Engineer: The target is the bacterial ribonuclease VapC, and its site is a mostly helical surface with adjoining loops.

The target sequence is: MKGWLLDTNVISELRKKNCHPAVKAWADRQSPTSFYLSTITMAEIRFGIEKAEDEAFRQELNQWLDQVLRPWFGDRLLGVDEDVILQWRWLVEKGRKQNYTFSQPDLFIAAIAVVHDLCVVTRNVGDFEKSGVPVFNPFLFAQ

The starting design, an 89-residue minibinder, is: SEVLTDLEQDVLDTLRDLFSGEDKNPFELASIYVLAEKDPDKLKRLADRAMEHATDPKAAQYRDALHRFADGELSFDELAEAIREIRAQ

Here is the predicted structure of the unmutated complex.
Amino acid sequence: MKGWLLDTNVISELRKKNCHPAVKAWADRQSPTSFYLSTITMAEIRFGIEKAEDEAFRQELNQWLDQVLRPWFGDRLLGVDEDVILQWRWLVEKGRKQNYTFSQPDLFIAAIAVVHDLCVVTRNVGDFEKSGVPVFNPFLFAQ
Amino acid sequence: SEVLTDLEQDVLDTLRDLFSGEDKNPFELASIYVLAEKDPDKLKRLADRAMEHATDPKAAQYRDALHRFADGELSFDELAEAIREIRAQ
Repeated sequence: MKGWLLDTNVISELRKKNCHPAVKAWADRQSPTSFYLSTITMAEIRFGIEKAEDEAFRQELNQWLDQVLRPWFGDRLLGVDEDVILQWRWLVEKGRKQNYTFSQPDLFIAAIAVVHDLCVVTRNVGDFEKSGVPVFNPFLFAQ
Repeated sequence: SEVLTDLEQDVLDTLRDLFSGEDKNPFELASIYVLAEKDPDKLKRLADRAMEHATDPKAAQYRDALHRFADGELSFDELAEAIREIRAQ
């Protein structure tokens, strides 16, 4: 396993001053360069910022996103290329064979994780279980 | 009173928290990495400035690790490990 693909709720938690103790304990044991982010999750973060009603808050968060988050991840910000799309298509077929409909953003995240040998880190492990991708819930991490 | 960019203020706040004994996860150290890439000398100056009100007896060790990181002697992963090791003392 190459590293950890963080979803939106985990990123939001790690940013908080009073981060959930289990999530913090888990994160403290990891190499910072083992953290990856998908462009799917980046777009969800941007969408959430654009919906915020307070302009000063939007500006603060956009600045953090552009000045800190994006540069820090760098090459560990993973997009959707042909290999990811092919893997996504196989996961669509897997869901069809199980009579299960995945959320499409989650399925692209799972596809990215498979292509790059990553474990998806999320509070909502059930959203990924039928995909067969490695998934981990840091909110339940035992110290 | 010096005018700091928002990135520089974020770093200074983070360093003041660290030097006051607050436990920072690796994600909270990201702004330090970004500033060091742009202006490693500024990172060193902010670390020295944060020492002015430090309350954690380990603050000098954190400051020294940050200087080594700014000088290229430590990678970011090694800095994060050094901070964790200093805290565990």

Analyst: Every structure and binding effect we discuss is computed, not measured.

Engineer: My first claim is that the binder mutation Phe27Asp improves on the start. Agree or disagree?

Analyst: Disagree; it is predicted to bind far worse. Phe27, on the binder's second helix, nestles among the target's Ile11, Leu14, Arg15, Trp64, Leu69, Trp72 and Phe73. With aspartate, no reliable bound arrangement emerges, probably because a small charged group suits this greasy pocket poorly. The start remains the current lead.

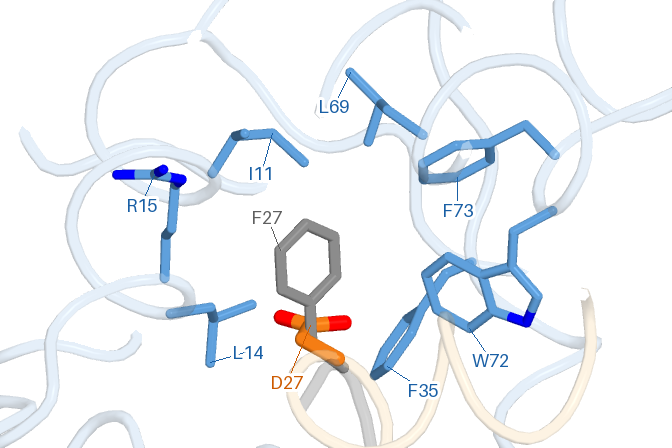
Phe27Asp is overlaid on the earlier pose, with the old side chain gray, the new one orange and target residues, including Leu14, Trp72 and Phe73, blue. Throughout, dashed lines are the polar contacts of just the one model drawn; only those that persist from model to model count as bonds in the text.

Engineer: Would Asp10Arg bind less well than the current lead?

Analyst: No, it is expected to bind far better. Aspartate, on the first helix, only grazes target Val68. Arginine forms a salt bridge with target Glu60, hydrogen-bonds to its backbone and lies against Trp64, so both length and positive charge plausibly help. This becomes the current lead.

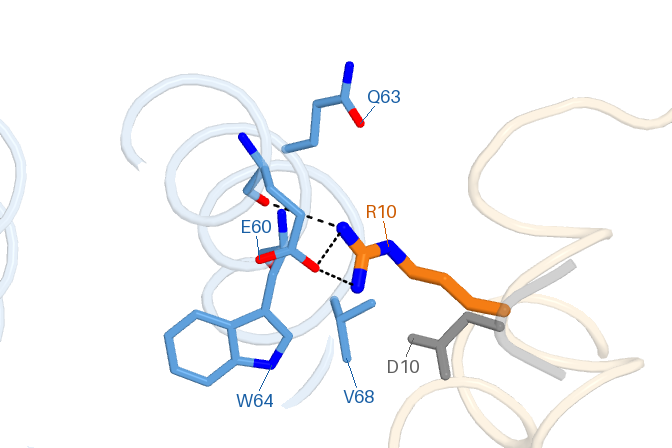
Asp10Arg is shown with target Glu60, Gln63, Trp64 and Val68.

Engineer: Is Tyr33Phe predicted to bind more strongly?

Analyst: No, it appears comparable. Either ring rests against target Trp72 from the second helix, suggesting that the hydroxyl adds little. Tyrosine stays.

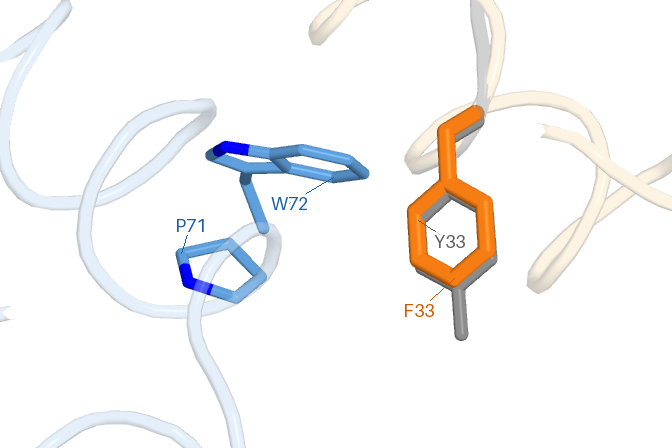
Tyr33Phe is shown with target Pro71 and Trp72.

Engineer: What would you anticipate from Val34Phe?

Analyst: A large decline in predicted binding. This second-helix valine fits against target Val68, Pro71 and Trp72, whereas the variant cannot be placed with confidence. The ring is probably too bulky for the space, and valine stays.

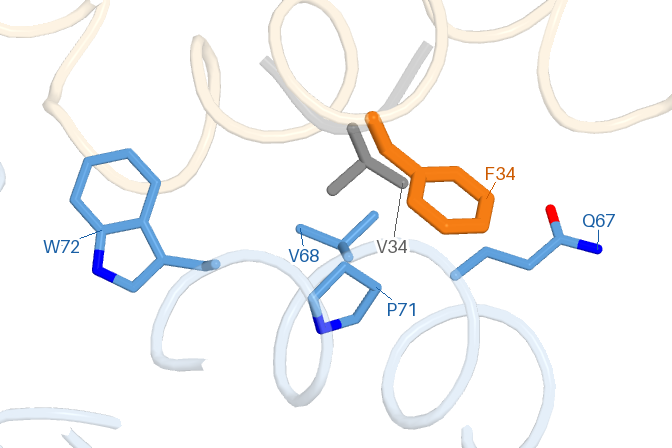
Val34Phe is shown with target Gln67, Val68, Pro71 and Trp72.

Engineer: Suppose I claim that Leu7His binds better than the current lead. Do you agree?

Analyst: I disagree; it is modelled as binding worse. Both side chains merely brush target Gln67 and Val68 from the first helix, but binder Arg10 loses its salt bridge and hydrogen bond to target Glu60. The cost may therefore be indirect. Leucine stays.

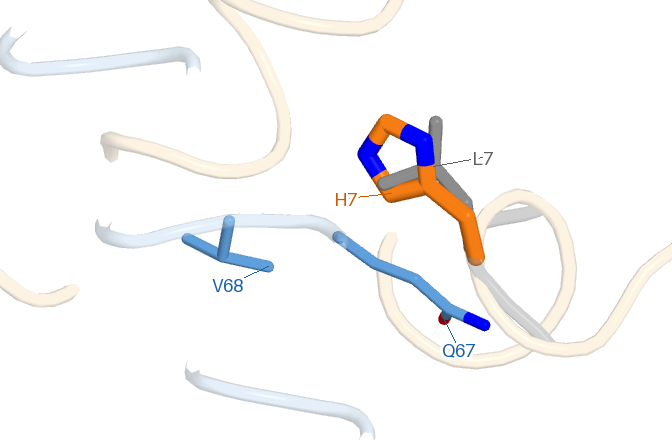
Leu7His is shown with target Gln67 and Val68.

Engineer: Would Lys24Pro, in the binder's loop, weaken binding?

Analyst: No, predicted binding improves. The lysine sits near target Lys17, positive against positive. Proline removes that pairing, lightly touches the target's own Lys24 and may stiffen the loop. Binder Glu28 gains a salt bridge to target Lys17, and binder Asn25 a hydrogen bond to the target's Arg15 backbone. Binder Pro26 shifts from target Ala27 and Asp28 to Leu14, while binder Arg10 loses its bond to the target backbone. This is now the current lead.

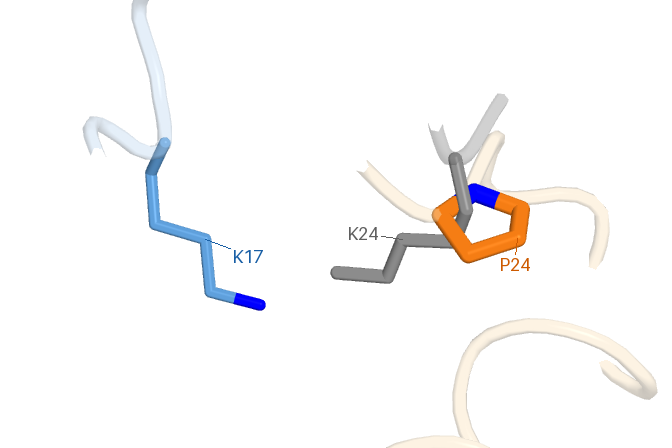
Lys24Pro is shown with target Lys17.

Engineer: Is the next step, Ala30Phe, predicted to strengthen binding?

Analyst: No, it appears to bind more weakly. Alanine, on the second helix, sits against target Trp72. Phenylalanine also reaches target Phe35, while binder Arg10 trades its salt bridge with target Glu60 for a backbone hydrogen bond. The added bulk may disturb how the binder sits, so added contact need not help.

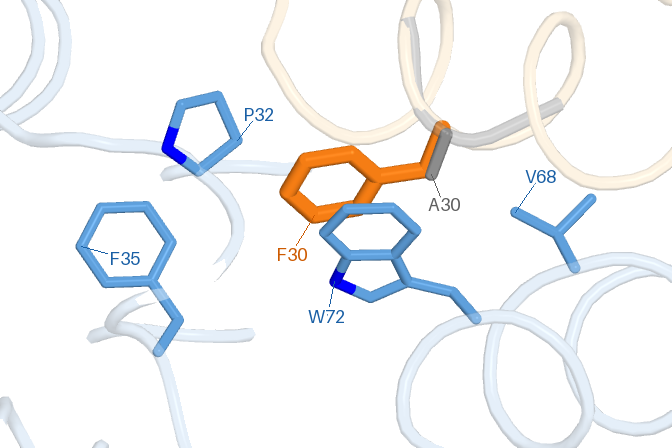
Ala30Phe is shown with target Pro32, Phe35, Val68 and Trp72.

Engineer: And what would you expect from Ala30Glu?

Analyst: A steep decline in computed binding. Glutamate still meets target Trp72, and binder Asn25 gains a hydrogen bond to the target's Lys16 backbone, but a charge now lies against a nonpolar surface. Both replacements suggest that this spot prefers something small and uncharged. Alanine stays.

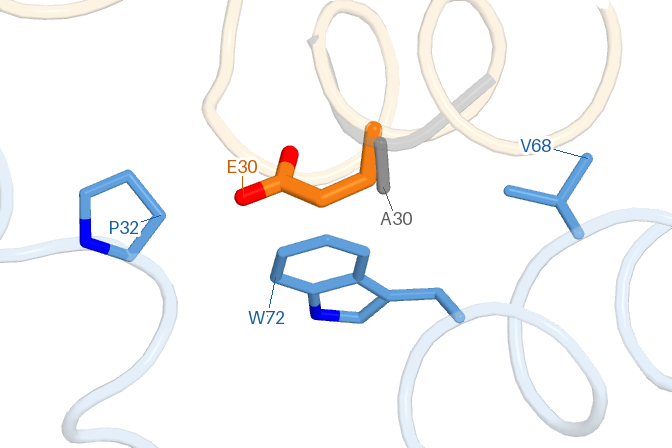
Ala30Glu is shown with target Pro32, Val68 and Trp72.

Engineer: Phe76Glu makes a better binder than the current lead. Agree or disagree?

Analyst: Agree, it is predicted to bind better. Phenylalanine, on the fifth helix, leans on target Pro32 and Trp72. Glutamate instead contacts Thr33 and hydrogen-bonds to Trp72, whose ring NH can donate to a carboxylate. That bond may explain the gain, although other contacts shift too: binder Asp23 gains a backbone hydrogen bond with target Lys24, and binder Arg10 loses its salt bridge. The mutation joins the current lead.

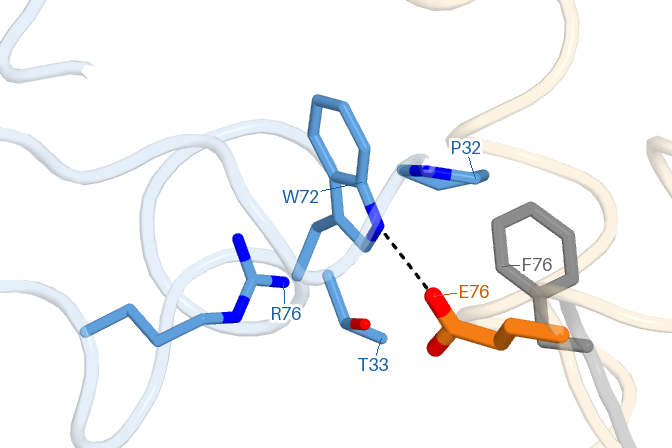
Phe76Glu is shown with target Pro32, Thr33, Trp72 and Arg76.

Engineer: Would Glu28Pro bind less well?

Analyst: Yes, far less well in the prediction. Glutamate lies against target Lys17, whereas proline only skims Leu14. Proline also lacks the backbone NH used in helical hydrogen bonds, so it may distort the second helix as well as remove a complementary charge. Glutamate stays.

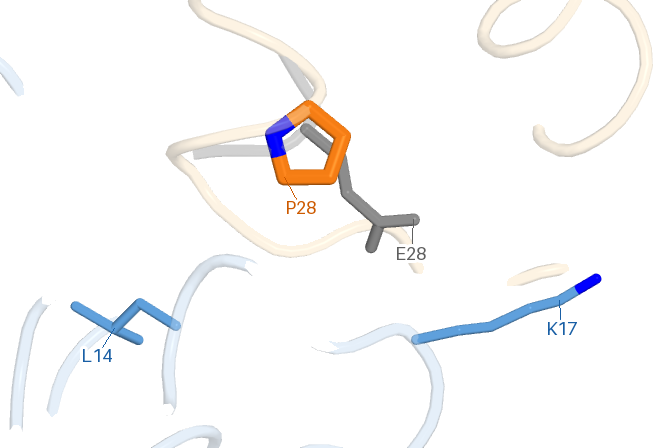
Glu28Pro is shown with target Leu14 and Lys17.

Engineer: Is Glu22Phe predicted to bind more strongly?

Analyst: No, it appears weaker. This loop glutamate has marginal contact with target Lys17, and phenylalanine finds no lasting partner. Binder Arg10 regains its salt bridge, but target Lys24 loses its backbone hydrogen bond with binder Asp23 and its contact with binder Asn25. The current lead stands.

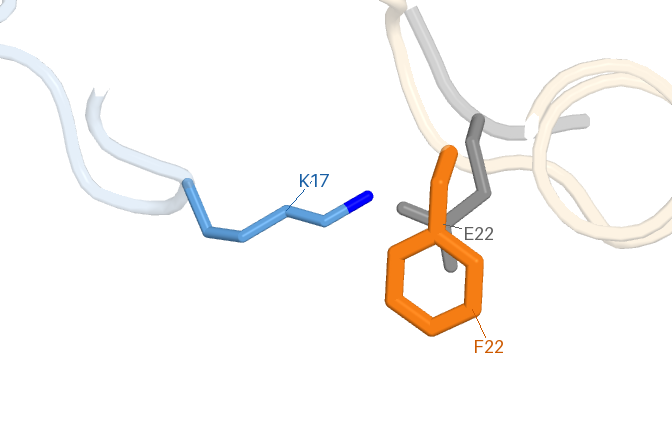
Glu22Phe is shown with target Lys17.

Engineer: What outcome would you anticipate for Glu22Leu?

Analyst: A predicted decline, so it is not kept. Leucine likewise fails to settle on the target, with the same shifts elsewhere. A purely hydrophobic group here may give up a weak attraction to target Lys17 and offer nothing in return.

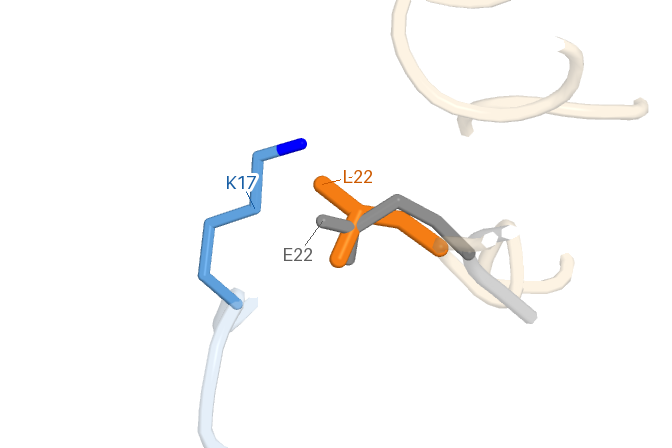
Glu22Leu is shown with target Lys17.

Engineer: I claim that Asp23Glu improves on the current lead. Agree or disagree?

Analyst: Disagree; modelled binding is far worse. Both loop residues touch target Lys24 and form a salt bridge with it, close to the like charge of target Asp28. The longer glutamate, however, loses the backbone hydrogen bond with that lysine, and binder Asn25 loses contact with it too. Charge alone seems insufficient, and aspartate stays.

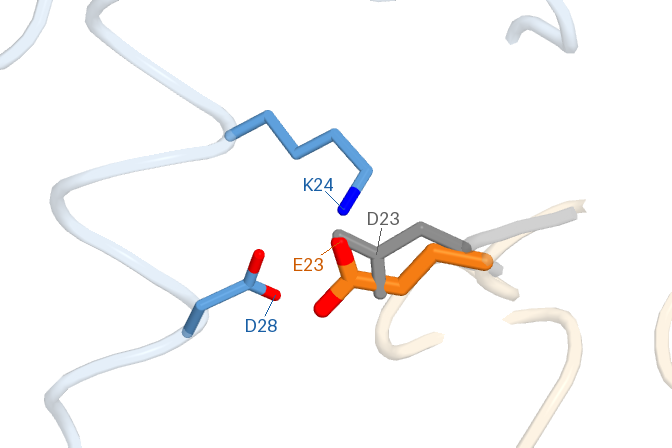
Asp23Glu is shown with target Lys24 and Asp28.

Engineer: Would Asp23Pro bind less well than the current lead?

Analyst: Yes, it is predicted to, and it is set aside. Proline keeps the backbone hydrogen bond with target Lys24 but gives up the salt bridge and packing. Its smaller penalty than glutamate's hints that loop geometry matters more than charge here.

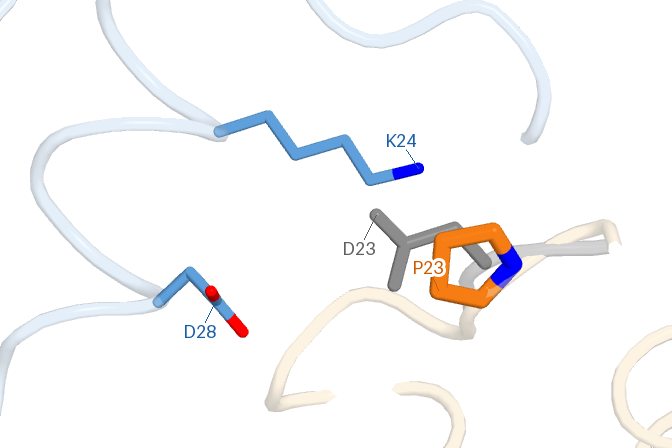
Asp23Pro is shown with target Lys24 and Asp28.

Engineer: Is stronger binding predicted for Asp23Ala?

Analyst: No, it appears far weaker. Alanine scarcely reaches target Lys24, losing both the salt bridge and the backbone hydrogen bond. Removing the charge near target Asp28 apparently cannot compensate. Aspartate, the only one of these residues to make both interactions, stays.

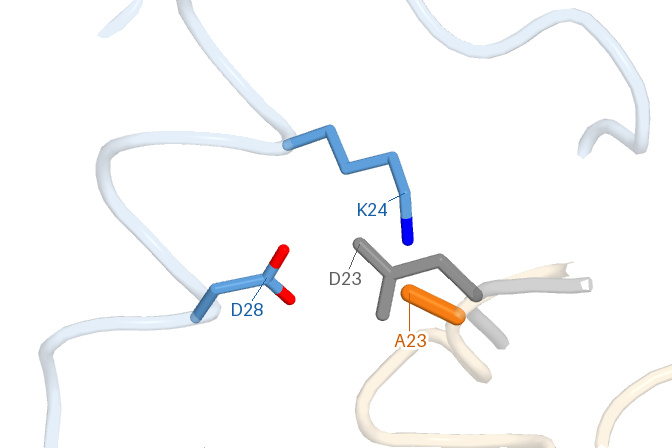
Asp23Ala is shown with target Lys24 and Asp28.

Engineer: If the step is Glu22Tyr, what do you anticipate?

Analyst: Essentially no change in predicted binding. Where glutamate only grazes target Lys17, tyrosine rests against it and hydrogen-bonds to the target's Asn18 backbone. That may offset losses nearby, including binder Asp23's backbone bond, in a way that phenylalanine and leucine, lacking a hydroxyl, cannot. Glutamate stays.

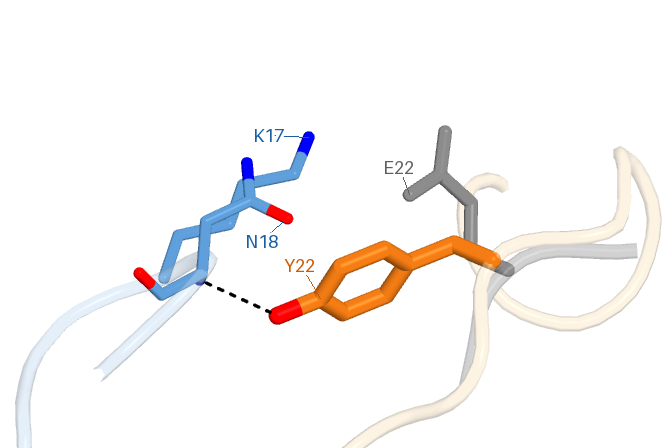
Glu22Tyr is shown with target Lys17 and Asn18.

Engineer: Which design ranks best overall?

Analyst: The one carrying Asp10Arg, Lys24Pro and Phe76Glu. It is predicted to bind far better than the start, with a confidently modelled interface.

Its sequence is: SEVLTDLEQRVLDTLRDLFSGEDPNPFELASIYVLAEKDPDKLKRLADRAMEHATDPKAAQYRDALHRFADGELSEDELAEAIREIRAQ

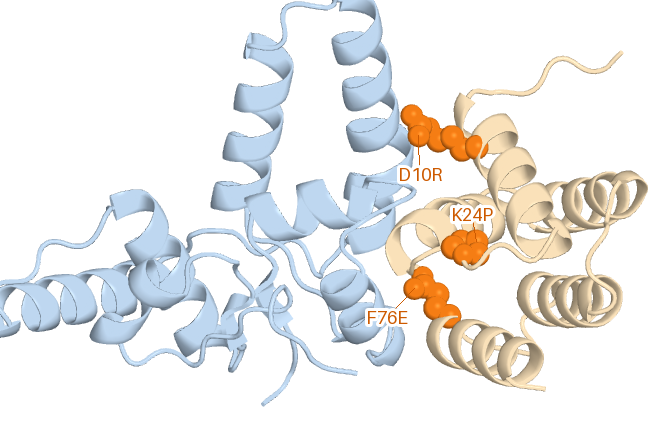
The final complex is shown with the target pale blue, the binder pale orange and side chains that differ from the start as orange spheres.

Engineer: So what does this target want from a binder?

Analyst: The predictions favor a closely fitted hydrophobic center on the binder's second helix: aromatic Phe27 in the pocket, small Ala30 and compact Val34 against target Trp72, and either tyrosine or phenylalanine at 33.

Around it, they favor well-placed polar groups: a long, positive Arg10 near target Glu60 and Trp64, Glu76 accepting a hydrogen bond from target Trp72, a short, acidic Asp23 at target Lys24, and Glu28 beside target Lys17. In the binder's loop they prefer proline to lysine at 24, and glutamate or tyrosine at 22.

They disfavor an acid at binder position 27 or 30, bulky rings at 30 or 34, histidine at 7, proline at 28, purely hydrophobic side chains at 22, and even a conservative replacement of Asp23.